Mutating a nanobody against a Hydrotalea GIN domain protein

The target is an auto-transporter adhesin head GIN domain-containing protein from an unclassified Hydrotalea, and the sequence may cover just one domain.

Target sequence: MSDLFIHTKAGVDIEEAKNMQLNNFHLNVQETKPVVYILNSSAIYFNKFEFNKNTQLLLEVQGGRTKNIVLKNTSLQNSIQVLKTGFGANKNVVQLN

The site centres on target residues Leu76 to Leu83, which run from a helix through a loop into a strand. Target Lys33, Gln56, Lys91 and Leu96 complete it.

The binder is a 117-residue nanobody, which starts as: QVQLVESGGGLVQAGGSLRLSCAASGITVDDANMAWYRQDPGKQRALVARIYYIGATAYDDSVKGRFTISRDNAKNTVHLQMNSLKPEDTAVYYCNAYDIETEKQYWGQGTQVTVSS

Here is the predicted structure of the unmutated complex.
Amino acid sequence: MSDLFIHTKAGVDIEEAKNMQLNNFHLNVQETKPVVYILNSSAIYFNKFEFNKNTQLLLEVQGGRTKNIVLKNTSLQNSIQVLKTGFGANKNVVQLN
Amino acid sequence: QVQLVESGGGLVQAGGSLRLSCAASGITVDDANMAWYRQDPGKQRALVARIYYIGATAYDDSVKGRFTISRDNAKNTVHLQMNSLKPEDTAVYYCNAYDIETEKQYWGQGTQVTVSS
Repeated sequence: MSDLFIHTKAGVDIEEAKNMQLNNFHLNVQETKPVVYILNSSAIYFNKFEFNKNTQLLLEVQGGRTKNIVLKNTSLQNSIQVLKTGFGANKNVVQLN
Repeated sequence: QVQLVESGGGLVQAGGSLRLSCAASGITVDDANMAWYRQDPGKQRALVARIYYIGATAYDDSVKGRFTISRDNAKNTVHLQMNSLKPEDTAVYYCNAYDIETEKQYWGQGTQVTVSS
């Protein structure tokens, strides 16, 4: 999946997904806590992820089945918090840069 | 009570190097998103570098390749290695901690960096 541009009020929810590749993924959302919510998903790959300036929380990742969440080639400086985990997911399920 | 104490600022010639240190107490540096901000007279504080609690780093474009943020969890300190300094790097530099559990921010007192031509 390449070159997606999404303008929404709320962020993106990824639930029970497997083997997603998101290249050149652009989000312009009004609510930035989180920009992306991930629940019980595996092998979710972001490459060249663009998101709002002044983002409060980039990724919220939950669920004990969640693994292999990867961001590559993504500038993190627009976000004060990059990751929040819960409900069985810990921080090591996410790899950044 | 969280305290952040900066050190290592001073006067240096252009092209030189400085290493800033931030000693933290009351907060553990790997349980927080730690950062260095700078402030120019009459302006808001601007991000220079951040190290997230998961270990990822972010830099302002103007300092990429010249500055390196790091942390020493055993000493509970954060550092900013500042190489190839330019006069425009002159500012007050502040250590910042964002506690990931409480979402509270804490600031140090600031340390002056002055780069002469």

Numbering is sequential along each chain and follows no antibody scheme. Everything said here about binding is deduced from computed structures, with no measurement behind it. Each candidate is made from, and compared with, the best design so far, called the template. Mutations are always in the binder, whose three variable loops are called CDRs.

Problem 1. In CDR2, Tyr52 hydrogen-bonds to the target backbone at Leu76 and Ser79, and Tyr53 does so at Leu83. In CDR3, Glu103 forms a salt bridge with target Lys33. If Y52F, Y53R and E103Q were made, would binding suffer?

Solution. Yes, predicted binding would suffer badly, and no reliable complex emerges. Losing the Tyr52 hydroxyl or the Glu103 charge could matter, but the three mutations cannot be separated.

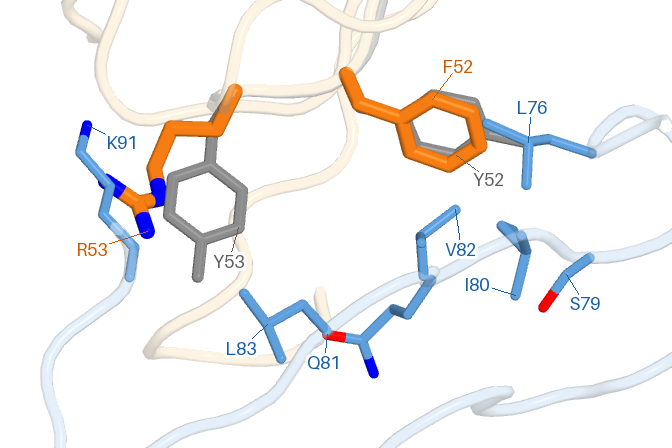
Y52F and Y53R overlaid on the template pose, with old side chains gray, new ones orange, and target residues including Leu76, Ser79 and Lys91 blue. Here and below, any dashes link polar atoms that lie close in one sampled model; the discussion ignores those that don't recur across predictions.

Problem 2. In CDR2, Tyr53 rests against target Lys91, Ile54 against target Leu83, Lys91 and Leu96, and Tyr59 grazes target Gln77. What happens to binding with Y53W, I54S and Y59P?

Solution. It is predicted to fall sharply, leaving the binder's placement uncertain. Serine may give up hydrophobic contact, tryptophan may crowd its neighbours, or proline may distort the backbone.

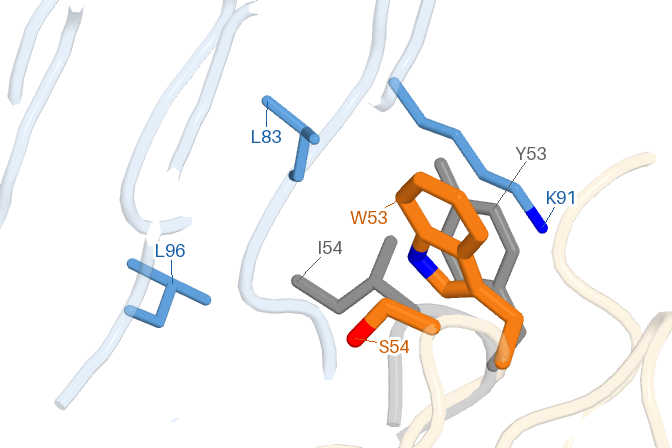
Y53W and I54S overlaid on the template pose, near target Leu83, Lys91 and Leu96.

Problem 3. Binder Tyr52 lies against target Leu76 and Val82, Ile54 reaches target Leu96, and Tyr98 in CDR3 covers target Ile80 and Gln81. Up, down or flat: how do Y52L, I54Q and Y98H affect binding?

Solution. Down, steeply, in the prediction. No trustworthy contacts remain to inspect, though smaller or more polar side chains plausibly cover this hydrophobic surface less well.

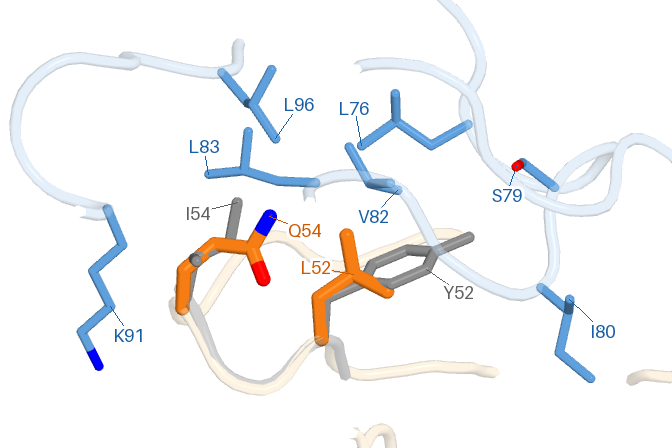
Y52L and I54Q overlaid on the template pose, near target Leu76, Val82 and Leu96.

Problem 4. Arg50 in CDR2 hydrogen-bonds to the backbone of target Ser79. If R50Y were made, would binding suffer?

Solution. Yes, modelled binding would suffer greatly, with no convincing bound arrangement. With its present neighbours, tyrosine apparently cannot make up for the flexible arginine and its hydrogen bond.

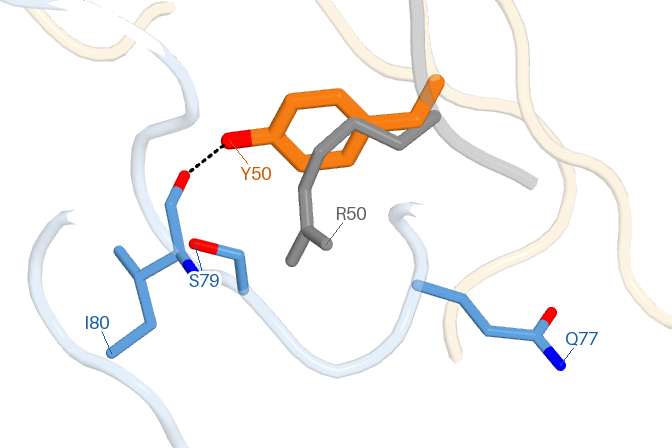
R50Y beside target Gln77, Ser79 and Ile80.

Problem 5. Binder Tyr52 bonds to the target backbone, while Ile54 and Tyr98 touch target Leu83 and Ile80 respectively. What happens to binding with Y52R, I54L and Y98D?

Solution. It is expected to drop a long way, and the complex cannot be modelled reliably. Two aromatic rings become charged groups, which are probably costly to bury here.

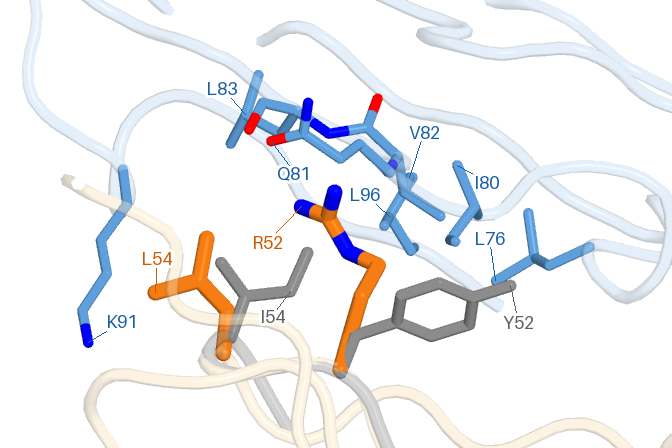
Y52R and I54L overlaid on the template pose, near target Leu76, Val82 and Leu83.

Problem 6. Binder Tyr98 leans on target Ile80 and Gln81 and hydrogen-bonds to the latter. Up, down or flat: how does Y98E affect binding?

Solution. Down, by a large predicted margin, with no dependable placement. This lone mutation suggests that a carboxylate is a poor substitute for a ring beside the nonpolar target Ile80.

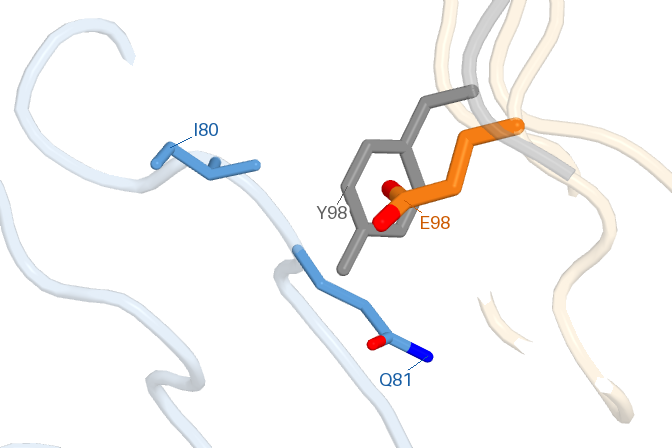
Y98E beside target Ile80 and Gln81.

Problem 7. Ala56 in CDR2 touches target Leu96. If A56V were made, would binding suffer?

Solution. No, predicted binding would actually improve. Val56 reaches both target Leu76 and Leu96, and binder Asp61 gains a hydrogen bond to target Gln77. The two extra methyl groups likely fill space between the leucines. This candidate becomes the template.

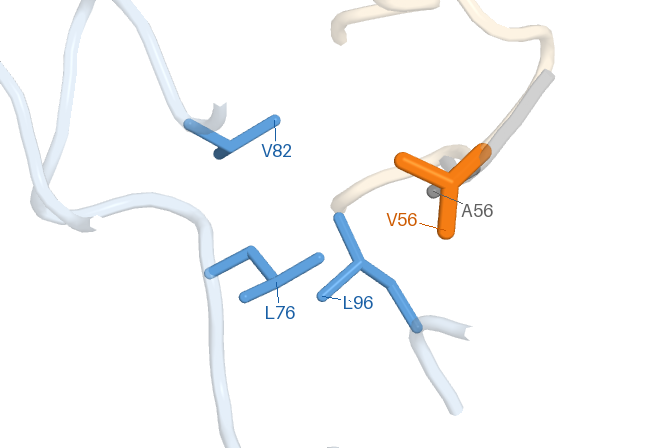
A56V beside target Leu76, Val82 and Leu96.

Problem 8. Asn33 in CDR1 bonds to the backbone of target Ile80, and binder Arg50 to that of target Ser79. Binder Ile54 contacts target Leu83, Lys91 and Leu96. What happens to binding with N33T, R50Y and I54V?

Solution. It is predicted to rise greatly, and all three mutations join the template. Thr33 keeps the backbone bond and adds packing against target Ile80, Tyr50 spreads over target Gln77, Ser79 and Ile80, and Val54 retains target Lys91. Binder Tyr52 now also meets target Ile80, and binder Ile100 meets target Gln81. The Asp61 and Tyr98 hydrogen bonds disappear, as does the contact of Val56 with target Leu76.

Closer enclosure of target Ile80 may outweigh those losses. R50Y alone is harmful in the starting design, so its effect seems to depend on the accompanying mutations, possibly including A56V.

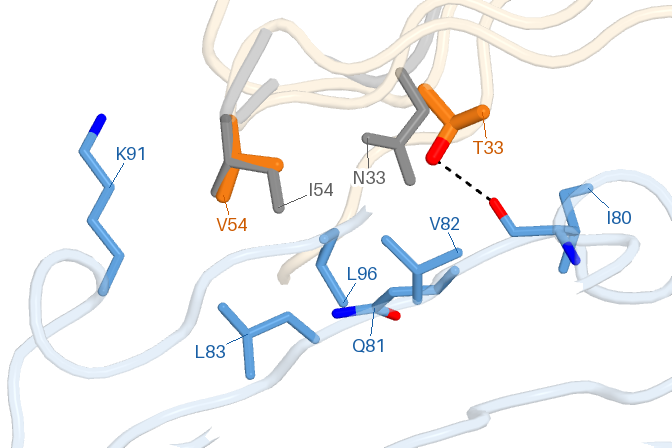
I54V and N33T near target Ile80, Leu83 and Lys91.

Problem 9. Asp31 in CDR1 and Lys104 in CDR3 have no lasting contact with the target, and binder Gln105 only brushes target Ile80. Up, down or flat: how do D31E, K104E and Q105E affect binding?

Solution. Down, heavily, as computed, and the binding mode becomes uncertain. The binder grows more negative, but the contacts do not explain the loss.

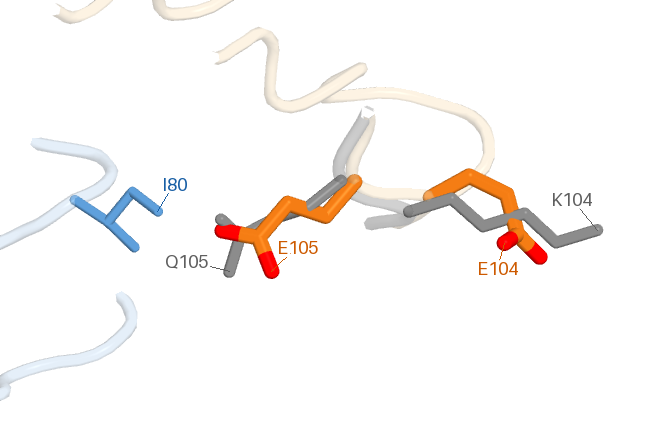
Q105E and K104E overlaid on the template pose, with target Ile80.

Problem 10. Binder Tyr52 bonds to the target backbone, the backbone of Tyr59 now bonds to target Gln77, and Tyr98 covers target Ile80 and Gln81. If Y52F, Y59R and Y98F were made, would binding suffer?

Solution. Yes, predicted binding would suffer severely, with no credible complex. Phenylalanine keeps the ring, so a missing hydroxyl, especially at position 52, is a suspect, although Arg59 may contribute.

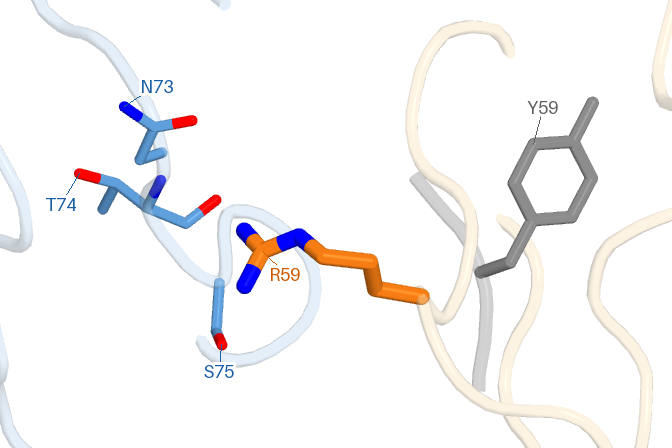
Y59R overlaid on the template pose, near target Asn73, Thr74 and Ser75.

Problem 11. Binder Gln105 sits at the rim of the interface, skimming target Ile80. What happens to binding with Q105E alone?

Solution. It is predicted to go far down. Glu105 makes no consistent contact, and framework Leu47 loses its hold on target Gln77. These small shifts hardly explain the drop, but Q105E could account for the result of candidate 9.

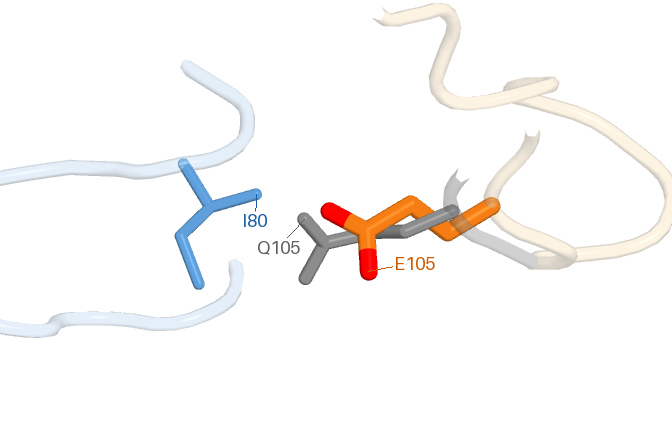
Q105E with target Ile80.

Problem 12. Binder Tyr50 and Tyr52 both touch target Ile80, and Glu103 pairs with target Lys33. Up, down or flat: how do Y50F, Y52K and E103R affect binding?

Solution. Down, drastically, in the model, with no settled placement. Lys52 probably cannot reproduce the tyrosine's packing and backbone bonds, and Arg103 may repel target Lys33.

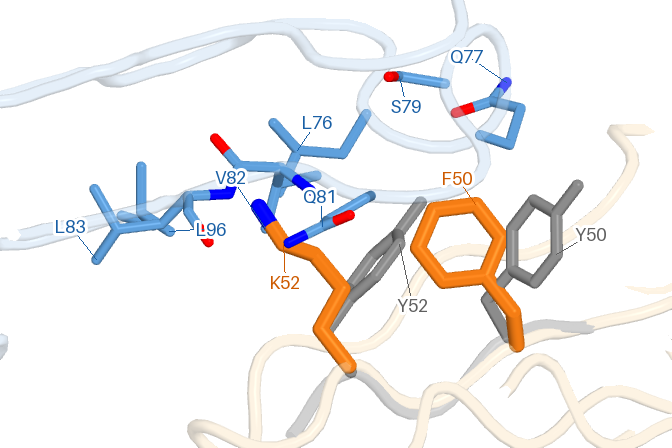
Y52K and Y50F overlaid on the template pose, near target Leu76, Gln77 and Ser79.

Problem 13. Binder Tyr53 bonds to the backbone of target Leu83. In CDR3, Ile100 touches target Gln81, while Lys104 has no regular partner. If Y53D, I100V and K104E were made, would binding suffer?

Solution. No, binding is predicted to improve, and all three are carried forward. Asp53 trades the backbone bond for a salt bridge with target Lys91. Val100 still touches target Gln81, which binder Tyr52 now reaches too. The charge pair is a plausible cause, though no candidate isolates it.

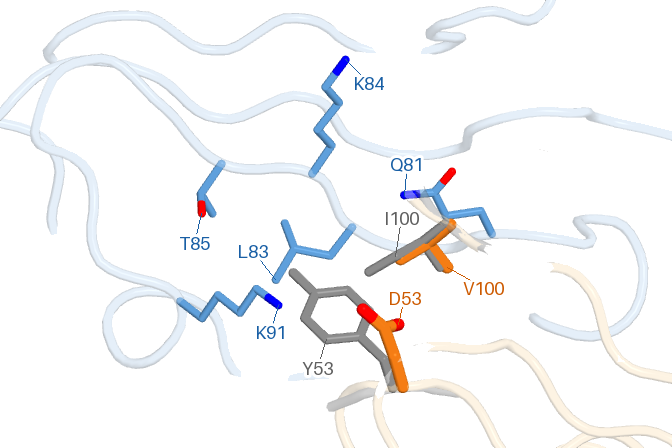
Y53D and I100V near target Gln81, Leu83 and Lys91.

Problem 14. Binder Tyr52 nestles among target Leu76, Ile80, Gln81 and Val82 while keeping its backbone bonds. What happens to binding with Y52I?

Solution. Computed binding plunges, and no clear complex is found. Isoleucine has neither ring nor hydroxyl, so hydrophobicity alone appears insufficient here.

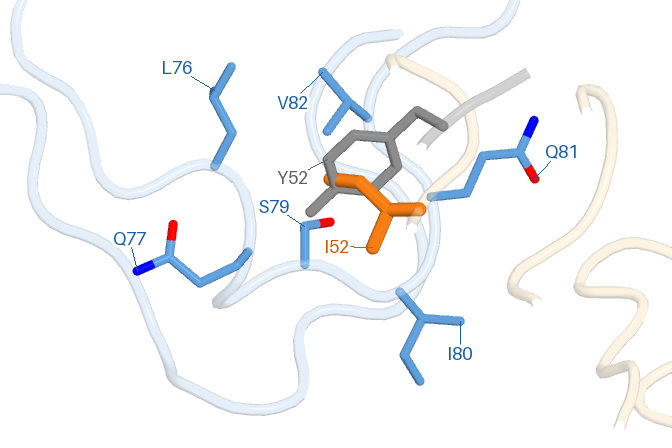
Y52I among target Leu76, Ser79, Ile80 and Val82.

Problem 15. Binder Asp53 and Glu103 pair with target Lys91 and Lys33 respectively, and the Tyr59 backbone bonds to target Gln77. Up, down or flat: how do D53S, Y59F and E103K affect binding?

Solution. Down, by a wide predicted margin. Ser53 and Phe59 scarcely reach the old partners, and Lys103 lies against target Lys33. Losing both salt bridges is a likely reason.

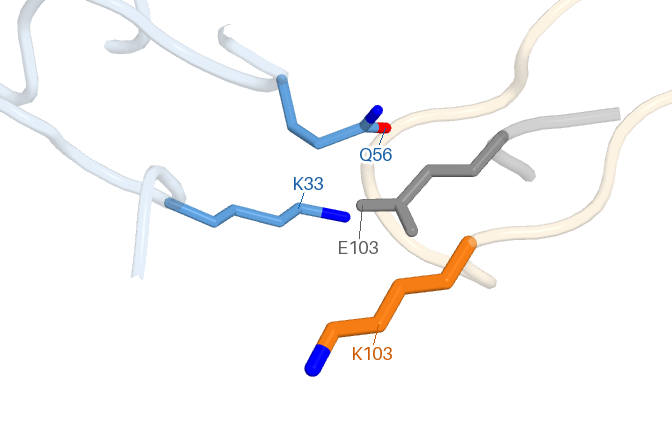
E103K beside target Lys33 and Gln56.

Problem 16. Binder Tyr50 rests on target Gln77 and Ile80, Val100 touches target Gln81, and Glu103 pairs with target Lys33. If Y50R, V100T and E103K were made, would binding suffer?

Solution. Yes, predicted binding would suffer, though less than in candidate 15. Arg50 bonds to the target backbone at Gln77 and Ser79 and still touches Ile80, while Thr100 keeps target Gln81. Contact with target Leu76 passes from binder Ala58 to Val56. Lys103 sits close to target Lys33, and that repulsion may outweigh the new bonds.

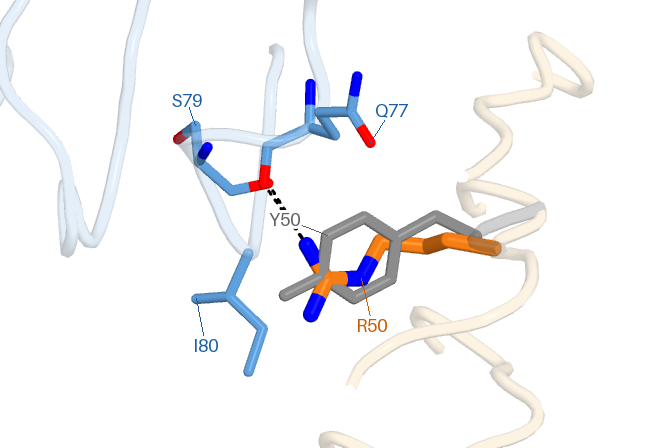
Y50R beside target Gln77, Ser79 and Ile80.

Problem 17. Binder Tyr50 and Tyr52 cover much of the target from Leu76 to Val82, and Val100 meets target Gln81. What happens to binding with Y50H, Y52A and V100T?

Solution. It is expected to fall steeply, with no reliable contacts to read. Ala52 probably leaves a cavity and forfeits the backbone bonds, though the other mutations may add to the loss.

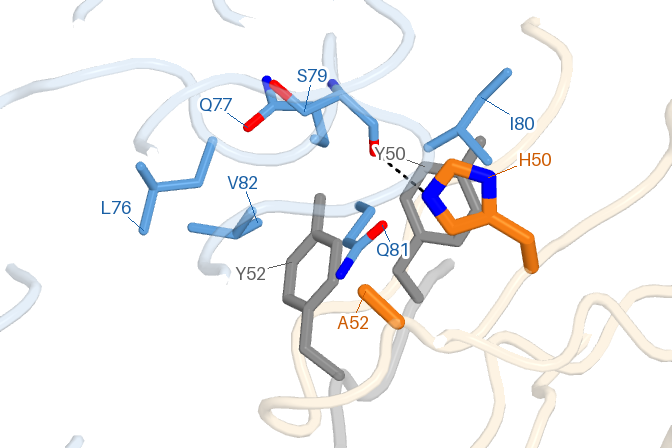
Y52A and Y50H near target Leu76, Gln77, Ser79 and Ile80.

Problem 18. Binder Thr33 bonds to the backbone of target Ile80, Tyr98 presses against the same residue, and Val54 lightly touches target Val82, Leu83, Lys91 and Leu96. Up, down or flat: how do T33P, V54M and Y98R affect binding?

Solution. Down, sharply, in the prediction, and the binder's position is unresolved. Proline cannot donate a hydrogen bond and arginine replaces a ring with a charge, so the grip on target Ile80 may weaken twice over.

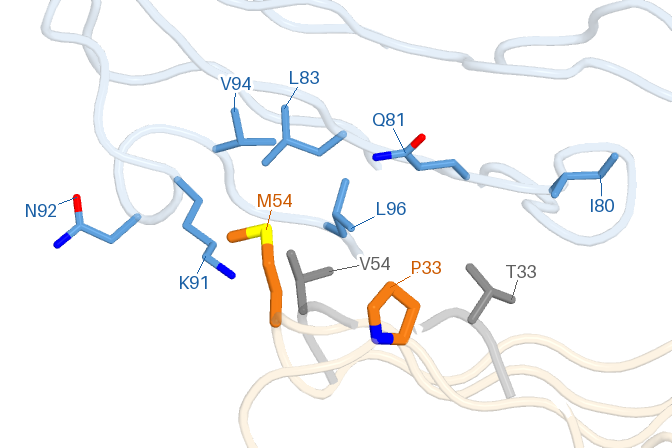
V54M and T33P near target Ile80, Leu83 and Lys91.

The best design overall is candidate 13, carrying N33T, R50Y, Y53D, I54V, A56V, I100V and K104E. Its interface is modelled with confidence, and its predicted binding is far better than that of the starting design.

Final sequence: QVQLVESGGGLVQAGGSLRLSCAASGITVDDATMAWYRQDPGKQRALVAYIYDVGVTAYDDSVKGRFTISRDNAKNTVHLQMNSLKPEDTAVYYCNAYDVETEEQYWGQGTQVTVSS

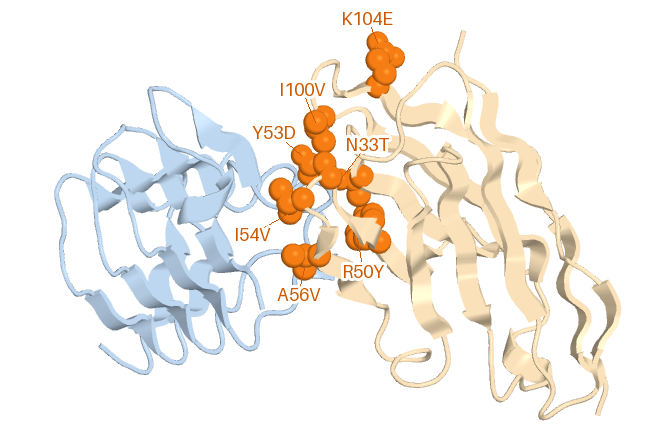
The whole final complex, with the target pale blue, the binder pale orange, and side chains that differ from the start as orange spheres.

The predictions favor a tyrosine at binder position 52, where it combines hydrophobic packing with hydrogen bonds to the target backbone at Leu76 and Ser79. Every candidate that replaces it fares far worse, although only Y52I tests it alone. They also favor surrounding target Ile80 with a small hydrogen-bonding residue, Thr33, and the rings of Tyr50 and Tyr98. Tyr50 is supported only in the company of Thr33, Val54 and Val56.

Around that core, compact nonpolar side chains suit the models: binder Val56 at target Leu96, Ala58 at target Leu76 and Gln77, and Val100 at target Gln81. Acidic residues at binder positions 53 and 103 complement target Lys91 and Lys33.

The predictions argue against glutamate at binder positions 98 and 105, each harmful alone, and less directly against positive charge at 103 or proline at 33 and 59. Negative charge at this interface seems best placed where a target lysine can pair with it.